# Sequence variants of a nanobody designed against TsaE

The target was the tRNA threonylcarbamoyladenosine biosynthesis protein TsaE from Bacteroidota.

Target sequence: MLIKGDSLNDLPKVASDIIAFAEGENIWILQGEMGAGKTTLTKALGKQLGVLDTVQSPTFSIVNEYLTQNGDTVFHFDFYRIEDPEEAMAIGVDEYFYSGNLCIIEWPERIGGLIPEKFLKIEIENLEGEQRNYKLSKHG

Starting nanobody (VHH), numbered sequentially along the chain: QLQLVESGGGLVQAGGSLRLSCTASGSYYNIGWFRQGPGKEREFVAVINVGIDKAYYVDSVKGRFTISRDNAKNTLYLQMNSLKSEDTAVYYCAAKAGGHSSDKYWGKGTRVTVSS

Co-folded model of the target and the binder:
């Protein structure tokens, strides 16, 4: 599925369309170049999911935990700074990934085979200015 | 089909304590408490995420309420201390048996009344 975003003002609709497409998927991986807007999209997704706190990239830990107004838990991972997949194993990512909770994962390529077989892939492609393509596919 | 049965509600004076129980008939991936006060919408109170064995609370009850579980009895508890009049509500046990997208199962509720 392809979603086109002309500007940042489209992000609420883009997030809503992603959530509707993702039905039944607990593992969402975000792929895109540095500066593609992965964290910006994650913030928009958090708002649509009813997250109570402001979503931010984990700056001190690899994972941030968010509570939604419906009592659900959302885990947001940023593996940008991972040098060795063993670091992800040390924090017990498999306990998060197989918990049934929603996991939104930035830089999934840093941990390779630790990503579950079943996931939603969200590819962010930079176009001119604020324009983005969001390519959605289900795997597994 | 997951069944949830609450008990332990009642009348209690402000500043008092009460312990709610919820017995589940099967497996779940999260389970918790919601409440609905008079004329209000249902709100989240506390939840245990079974997969990571971690509890979460709404800010208004942090430090006063404790959620816990007895796995052998498949029973969830809510220990409510330092009760306030605004805690007056019907308390519902709720659980999801599948992932985050699955339907929530609800108990019939147990009434808690906090008098001044």
């Amino acid at each position: 599925m392809l979603i086109k975003g002309d500007s940042l003002n489209d992000l609420p609709k883009v997030a809503s369309d992603i959530i509707a497409f993702a039905e039944g998927e607990n593992i969402w991986i975000l792929q895109g170049e540095m500066g593609a807007g992965k964290t910006t999209l994650t913030k928009a997704l958090g708002k649509q999911l009813g997250v109570l706190d402001t979503v931010q990239s984990p700056t001190f830990s690899i994972v941030n935990e968010y509570l939604t107004q419906n009592g659900d838990t959302v885990f947001h991972f940023d593996f940008y700074r991972i040098e060795d997949p063993e670091e992800a194993m040390a924090i017990g990512v498999d306990e998060y990934f197989y918990s049934g909770n929603l996991c939104i994962i930035e830089w999934p390529e840093r941990i390779g085979g630790l990503i579950p077989e079943k996931f939603l892939k969200i590819e962010i492609e930079n176009l001119e200015g604020e324009q983005r393509n969001y390519k959605l596919s289900k795997h597994g | 089909q997951l069944q949830l049965v609450e008990s332990g509600g009642g009348l209690v004076q402000a500043g008092g304590s009460l312990r709610l129980s919820c017995t589940a008939s099967g497996s779940y991936y999260n389970i918790g408490w919601f409440r609905q006060g008079p004329g209000k919408e249902r709100e989240f109170v506390a939840v245990i995420n079974v997969g990571i064995d971690k509890a979460y609370y709404v800010d208004s009850v942090k430090g006063r309420f404790t959620i816990s579980r007895d796995n052998a009895k498949n029973t969830l508890y809510l220990q409510m201390n330092s009760l306030k009049s605004e805690d007056t509500a019907v308390y519902y046990c709720a659980a999801k048996a599948g992932g985050h997208s699955s339907d929530k199962y609800w108990g019939k509720g147990t009434r808690v009344t906090v008098s001044s």

All structures and effects on binding were computational predictions, not measurements.

## 1. G99→Y

Our model estimated that G99→Y diminished binding relative to the starting nanobody, which remained the parent sequence. Binder G99 had only grazed G100 in a target loop, and with tyrosine the complex could not be modelled reliably. A bulky ring may not have fitted so close to that loop.

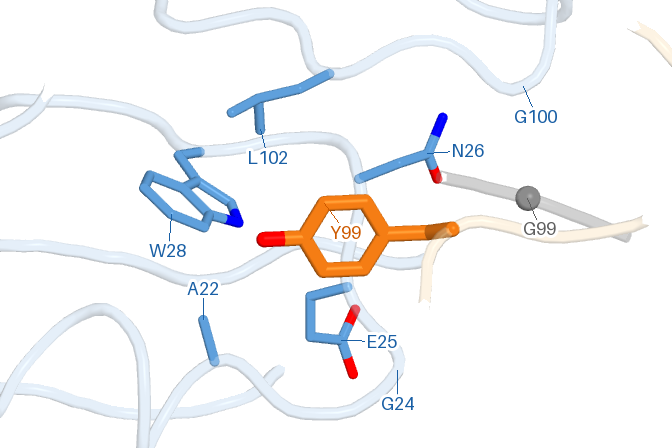
G99→Y near target N26, W28, G100 and L102, with the old side chain in gray, the new one in orange and target residues in blue. Only one of the repeated predictions is pictured each time, with dashes for its possible hydrogen bonds; a bond that most other predictions lack is treated as absent in the text.

## 2. G99→T

The next design carried G99→T and was predicted to bind more loosely than the parent sequence. Threonine is much smaller than tyrosine, yet it also left the binder's placement uncertain. Together, the two results suggested that this position needed either glycine's minimal size or its backbone flexibility.

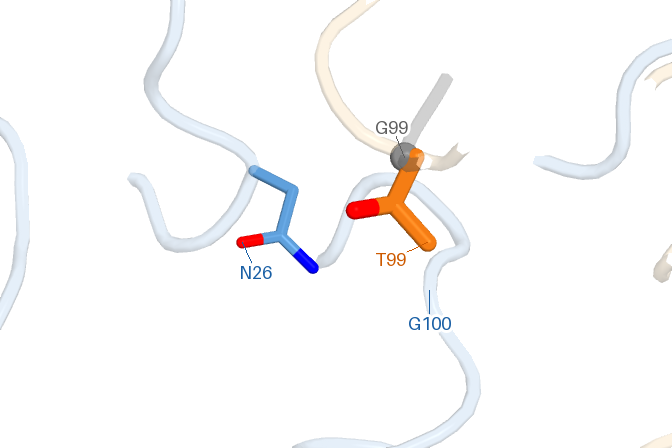
G99→T beside target N26 and G100.

## 3. V47→N + S101→K

As a variant of the parent sequence, V47→N + S101→K was a weaker predicted binder. Binder V47 had lightly touched target G71, while S101 had hydrogen-bonded to the backbone of target G24. The design yielded no dependable binding geometry, and the loss could not be assigned to either mutation.

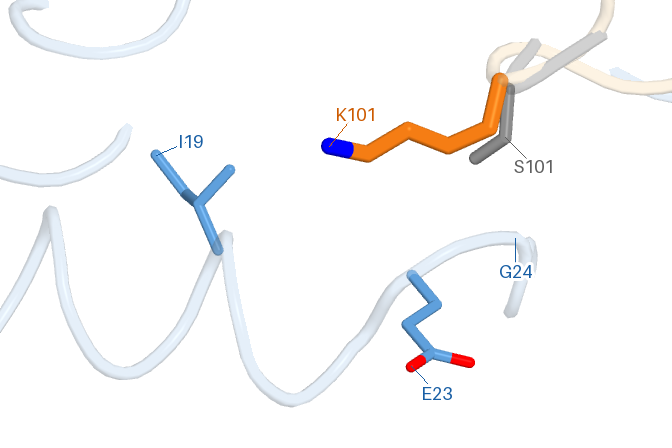
S101→K with target I19, E23 and G24.

## 4. Y29→F + N49→Y

The computed effect of Y29→F + N49→Y on binding was unfavorable. In the parent sequence, Y29 lay against target G100 and N101, and N49 hydrogen-bonded to the same N101. Removing a hydroxyl from one and enlarging the other left the complex poorly defined. Either mutation could have disturbed the fit to this loop.

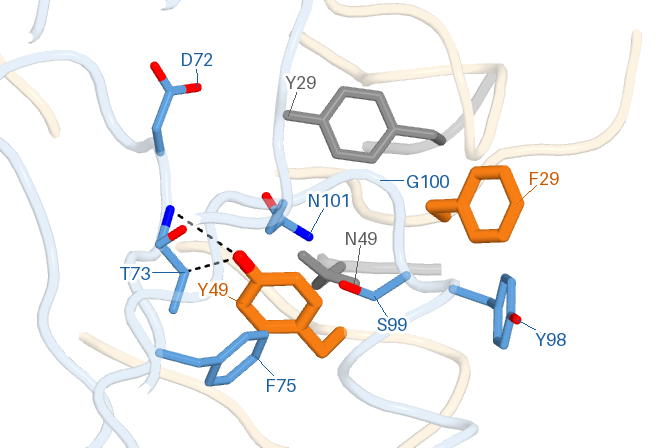
Y29→F + N49→Y among target T73, F75, G100 and N101.

## 5. I52→N

Swapping in I52→N left the nanobody a weaker predicted binder than the parent sequence. I52 had rested against F75, an aromatic residue on a target strand, whereas the variant could not be placed with confidence. A polar amide was probably a poor substitute for a hydrocarbon beside that ring.

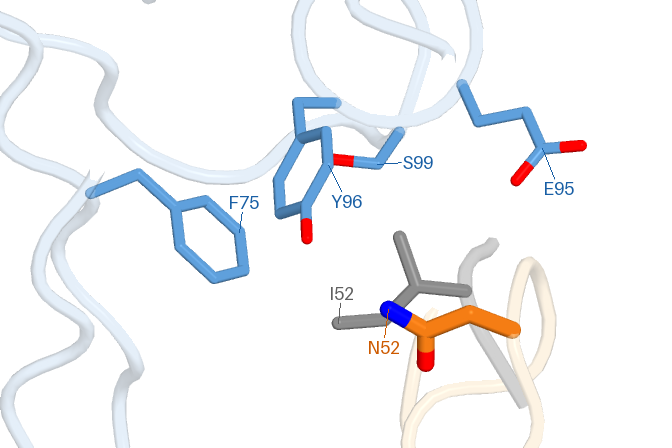
I52→N, overlaid on the parent's pose, with target F75, E95 and Y96.

## 6. H100→N

The model estimated that H100→N reduced binding. Binder H100 had contacted target N26 and L102, hydrogen-bonded to N26 and formed a main-chain hydrogen bond with target G100. No reliable arrangement emerged for asparagine. Since an amide can also form hydrogen bonds, the missing ring surface was a plausible cause.

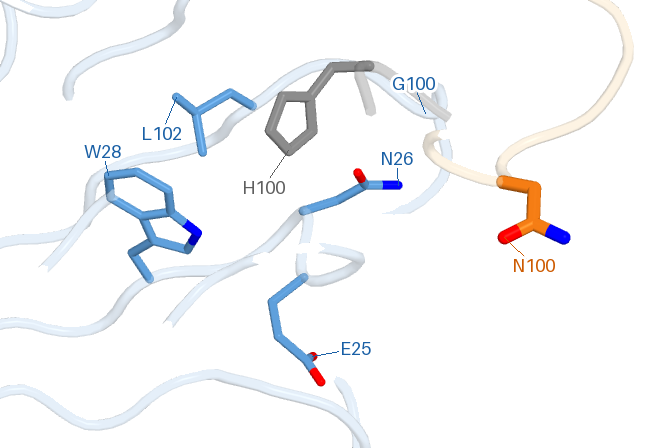
H100→N, overlaid on the parent's pose, with target N26, G100 and L102.

## 7. H100→W

When H100→W was evaluated, the resulting nanobody was predicted to bind far more tightly than the parent sequence. Tryptophan kept the packing against target N26 and L102 and the main-chain bond to G100, and also reached target G24, W28 and L49. The hydrogen bond to N26 gave way to bonds with the backbone of target G24 and E25. Elsewhere, binder K104 gained packing and further hydrogen bonding with target N70.

The indole probably suited this site because it could cover a hydrophobic patch while offering a polar NH to the adjoining loop. This design became the parent sequence.

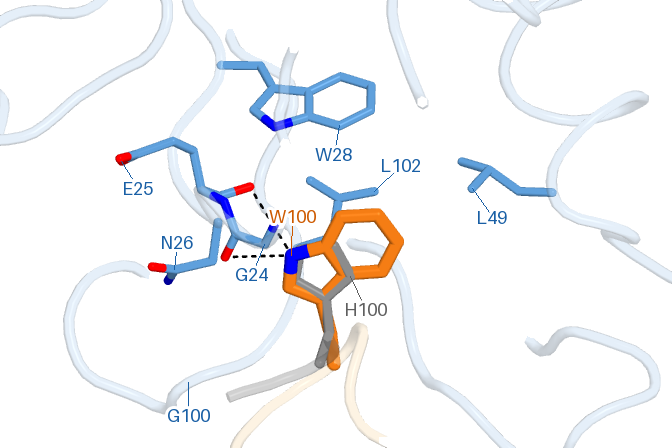
H100→W among target G24, E25, N26, W28, L49 and L102.

## 8. G51→R

As a variant of the new parent sequence, G51→R was a weaker binder in the model. Glycine had made only marginal contact with target E95 and S99. Arginine packed against S99 and hydrogen-bonded to the backbone of target Y98, while binder W100 added contact with target E25. These gains did not explain the decline.

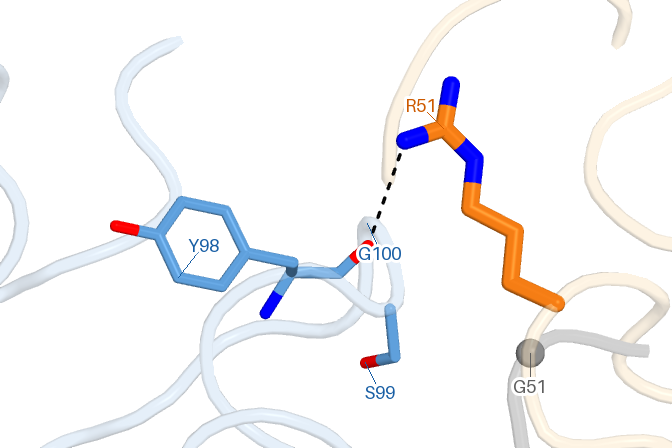
G51→R beside target Y98, S99 and G100.

## 9. I52→A

The predicted effect of I52→A on binding was unfavorable. Where isoleucine had packed against target F75, alanine merely brushed F75 and N101. New contacts elsewhere, including hydrogen bonds from binder N30 to target D72 and binder N49 to target T73, did not compensate. As with I52→N, the result suggested that F75 needed a sizeable nonpolar partner.

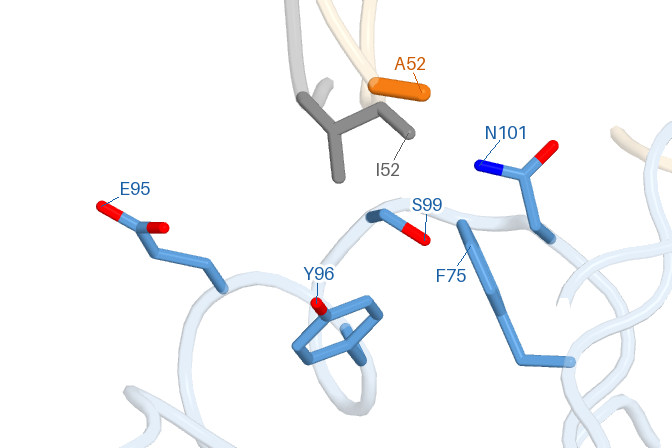
I52→A near target F75, E95, Y96 and N101.

## 10. N49→L + W100→F

Introducing N49→L + W100→F left a nanobody expected to bind more weakly than the parent sequence. Leucine traded the hydrogen bond to target N101 for packing against target T73 and F75. Phenylalanine still engaged target L49, G100 and L102, but lost the contacts with G24, E25, N26 and W28. Binder K104 also lost part of its contact with target N70. The smaller ring, lacking an NH, was a plausible cause, although neither mutation was tested alone.

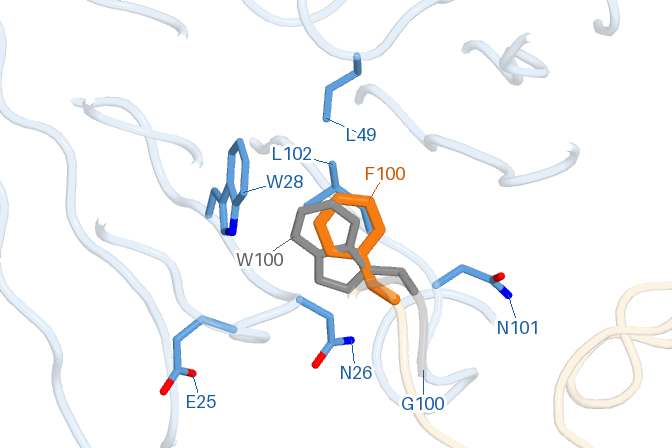
W100→F with target N26, W28, L49 and L102.

## 11. K96→Y

Our model estimated that K96→Y weakened binding. The salt bridge from binder K96 to target D72 was replaced by packing against D72 and a hydrogen bond to the backbone of target N70. Binder N30 and I52 gained contacts, while K104 lost some with target N70. A neutral ring apparently could not replace a positive charge opposite the aspartate.

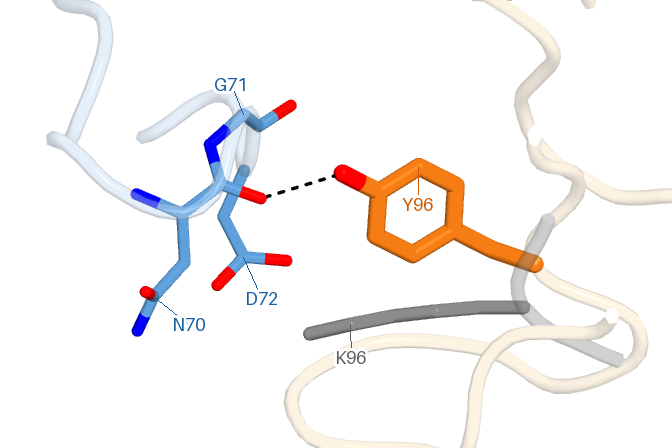
K96→Y beside target N70, G71 and D72.

## 12. K104→Y

The design carrying K104→Y was predicted to bind about as tightly as the parent sequence. Tyrosine preserved the packing against target N70 and the bond to its backbone, though not lysine's other hydrogen bond to that residue. Binder Y56 shifted some packing from target T73 to E65. The charge at binder position 104 thus seemed dispensable, but the mutation was not carried forward.

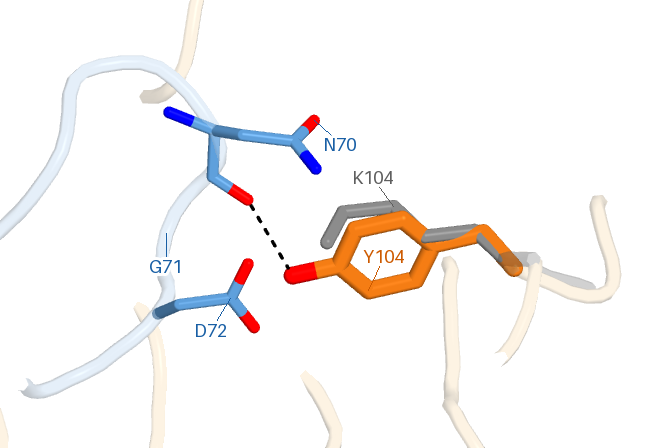
K104→Y next to target N70, G71 and D72.

## 13. W100→K

As a variant of the parent sequence, W100→K was a far weaker predicted binder. Tryptophan had linked the target loop at G24 to N26 with the hydrophobic residues W28, L49 and L102. With lysine, the model found no convincing complex. A flexible, charged chain was presumably ill suited to the surface that the indole had covered.

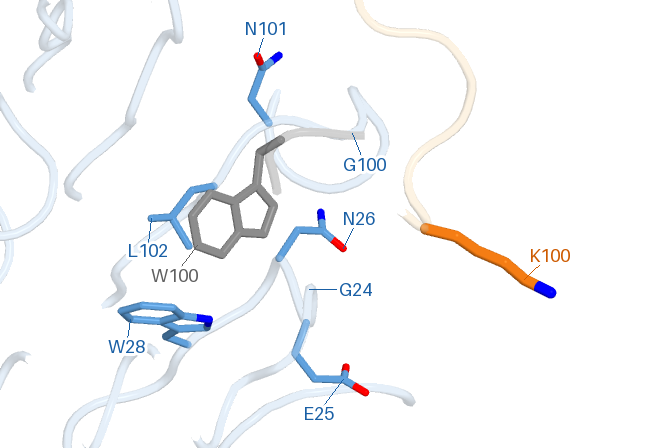
W100→K, overlaid on the parent's pose, with target G24, N26, W28 and L102.

## 14. V47→E

The computed effect of V47→E on binding was strongly unfavorable. Binder V47 had only skimmed target L67 and G71, yet glutamate left the binding geometry unresolved. Such light contacts did not account for so large a loss, although placing a longer, charged side chain near L67 may have been costly.

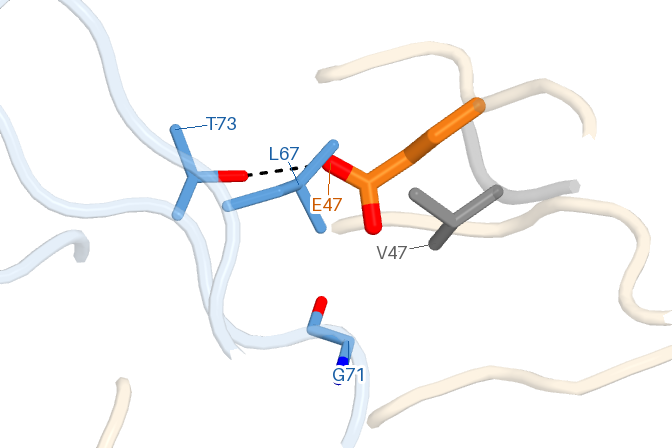
V47→E near target L67, G71 and T73.

## 15. W100→L + S101→Q

Swapping in W100→L + S101→Q left the nanobody with weaker predicted binding than the parent sequence. Leucine contacted target W28, L49 and D72 but made none of tryptophan's hydrogen bonds, and binder K104 no longer packed against target N70. Serine had by then scarcely reached target G24, whereas glutamine lay against target E23 and bonded to the backbone of I19 and E23. Those additions may have been outweighed by the loss of the indole, but the two effects were not separated.

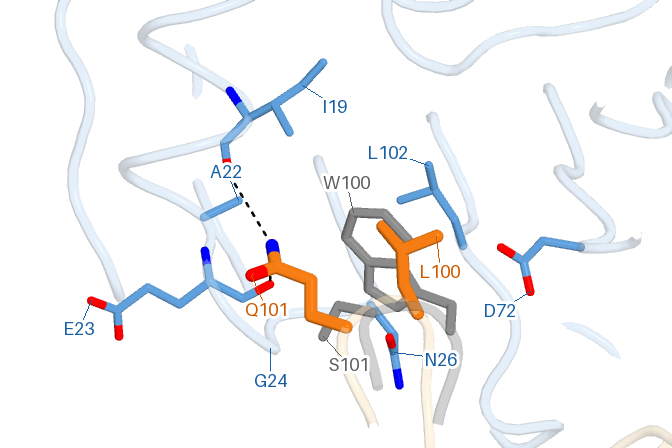
W100→L + S101→Q among target I19, E23, G24, D72 and L102.

## 16. N49→V + S101→D

Our model estimated that N49→V + S101→D boosted binding over the parent sequence, and both mutations were kept. Valine exchanged the hydrogen bond to target N101 for packing against the target strand residues T73 and F75. Binder N30 bonded to N101 instead, and aspartate only grazed target E23 and G24. Binder F34 and I52 added contacts with target G71 and E95, respectively. Meanwhile, binder W100 lost its main-chain bond to target G100, and K104 lost some contact with target N70.

A compact nonpolar side chain plausibly suited the strand surface, but neither mutation could be credited alone.

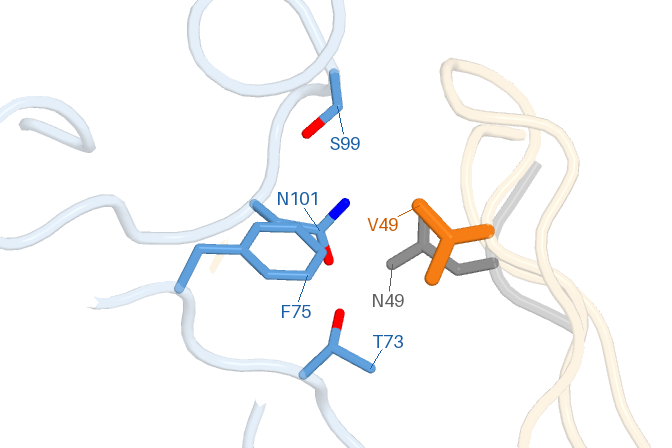
N49→V with target T73, F75, S99 and N101.

## Final design and predicted preferences

The best design was design 16, which carried N49→V + H100→W + S101→D and was predicted to bind far better than the starting nanobody, with a confidently modelled interface.

Final sequence: QLQLVESGGGLVQAGGSLRLSCTASGSYYNIGWFRQGPGKEREFVAVIVVGIDKAYYVDSVKGRFTISRDNAKNTLYLQMNSLKSEDTAVYYCAAKAGGWDSDKYWGKGTRVTVSS

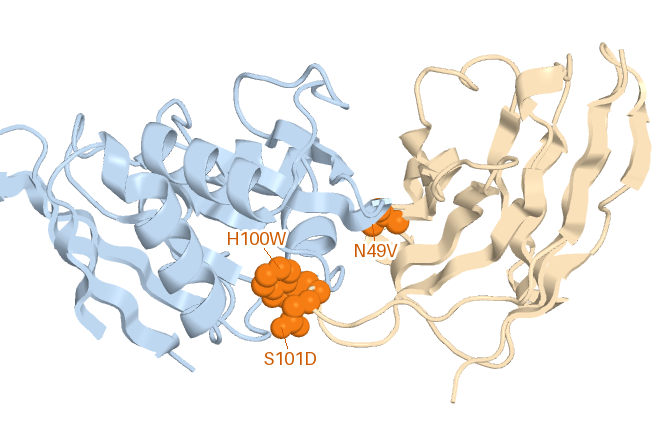
The whole final complex, with the target in pale blue, the binder in pale orange and side chains that differ from the start as orange spheres.

Above all, the predictions favored tryptophan at binder position 100, covering target W28, L49 and L102 while hydrogen-bonding to the backbone of the E23 to E25 loop. They also favored a sizeable hydrophobic residue at binder position 52 against target F75, and a positive charge at position 96 opposite target D72. Binder V49 was supported only in combination with D101.

Around this core, binder Y29 and N30 met target N101, and binder F34 and F44 covered target L67, N70 and G71. Binder K54 formed a salt bridge with target E65, to which Y56 hydrogen-bonded. None of these was mutated alone, so their requirements remained uncertain. Binder position 104 accepted either lysine or tyrosine beside target N70.

Within the binder, the predictions disfavored enlarging G99, placing arginine at position 51, putting a polar or charged residue at position 47, making position 52 small or polar, and replacing the indole at position 100.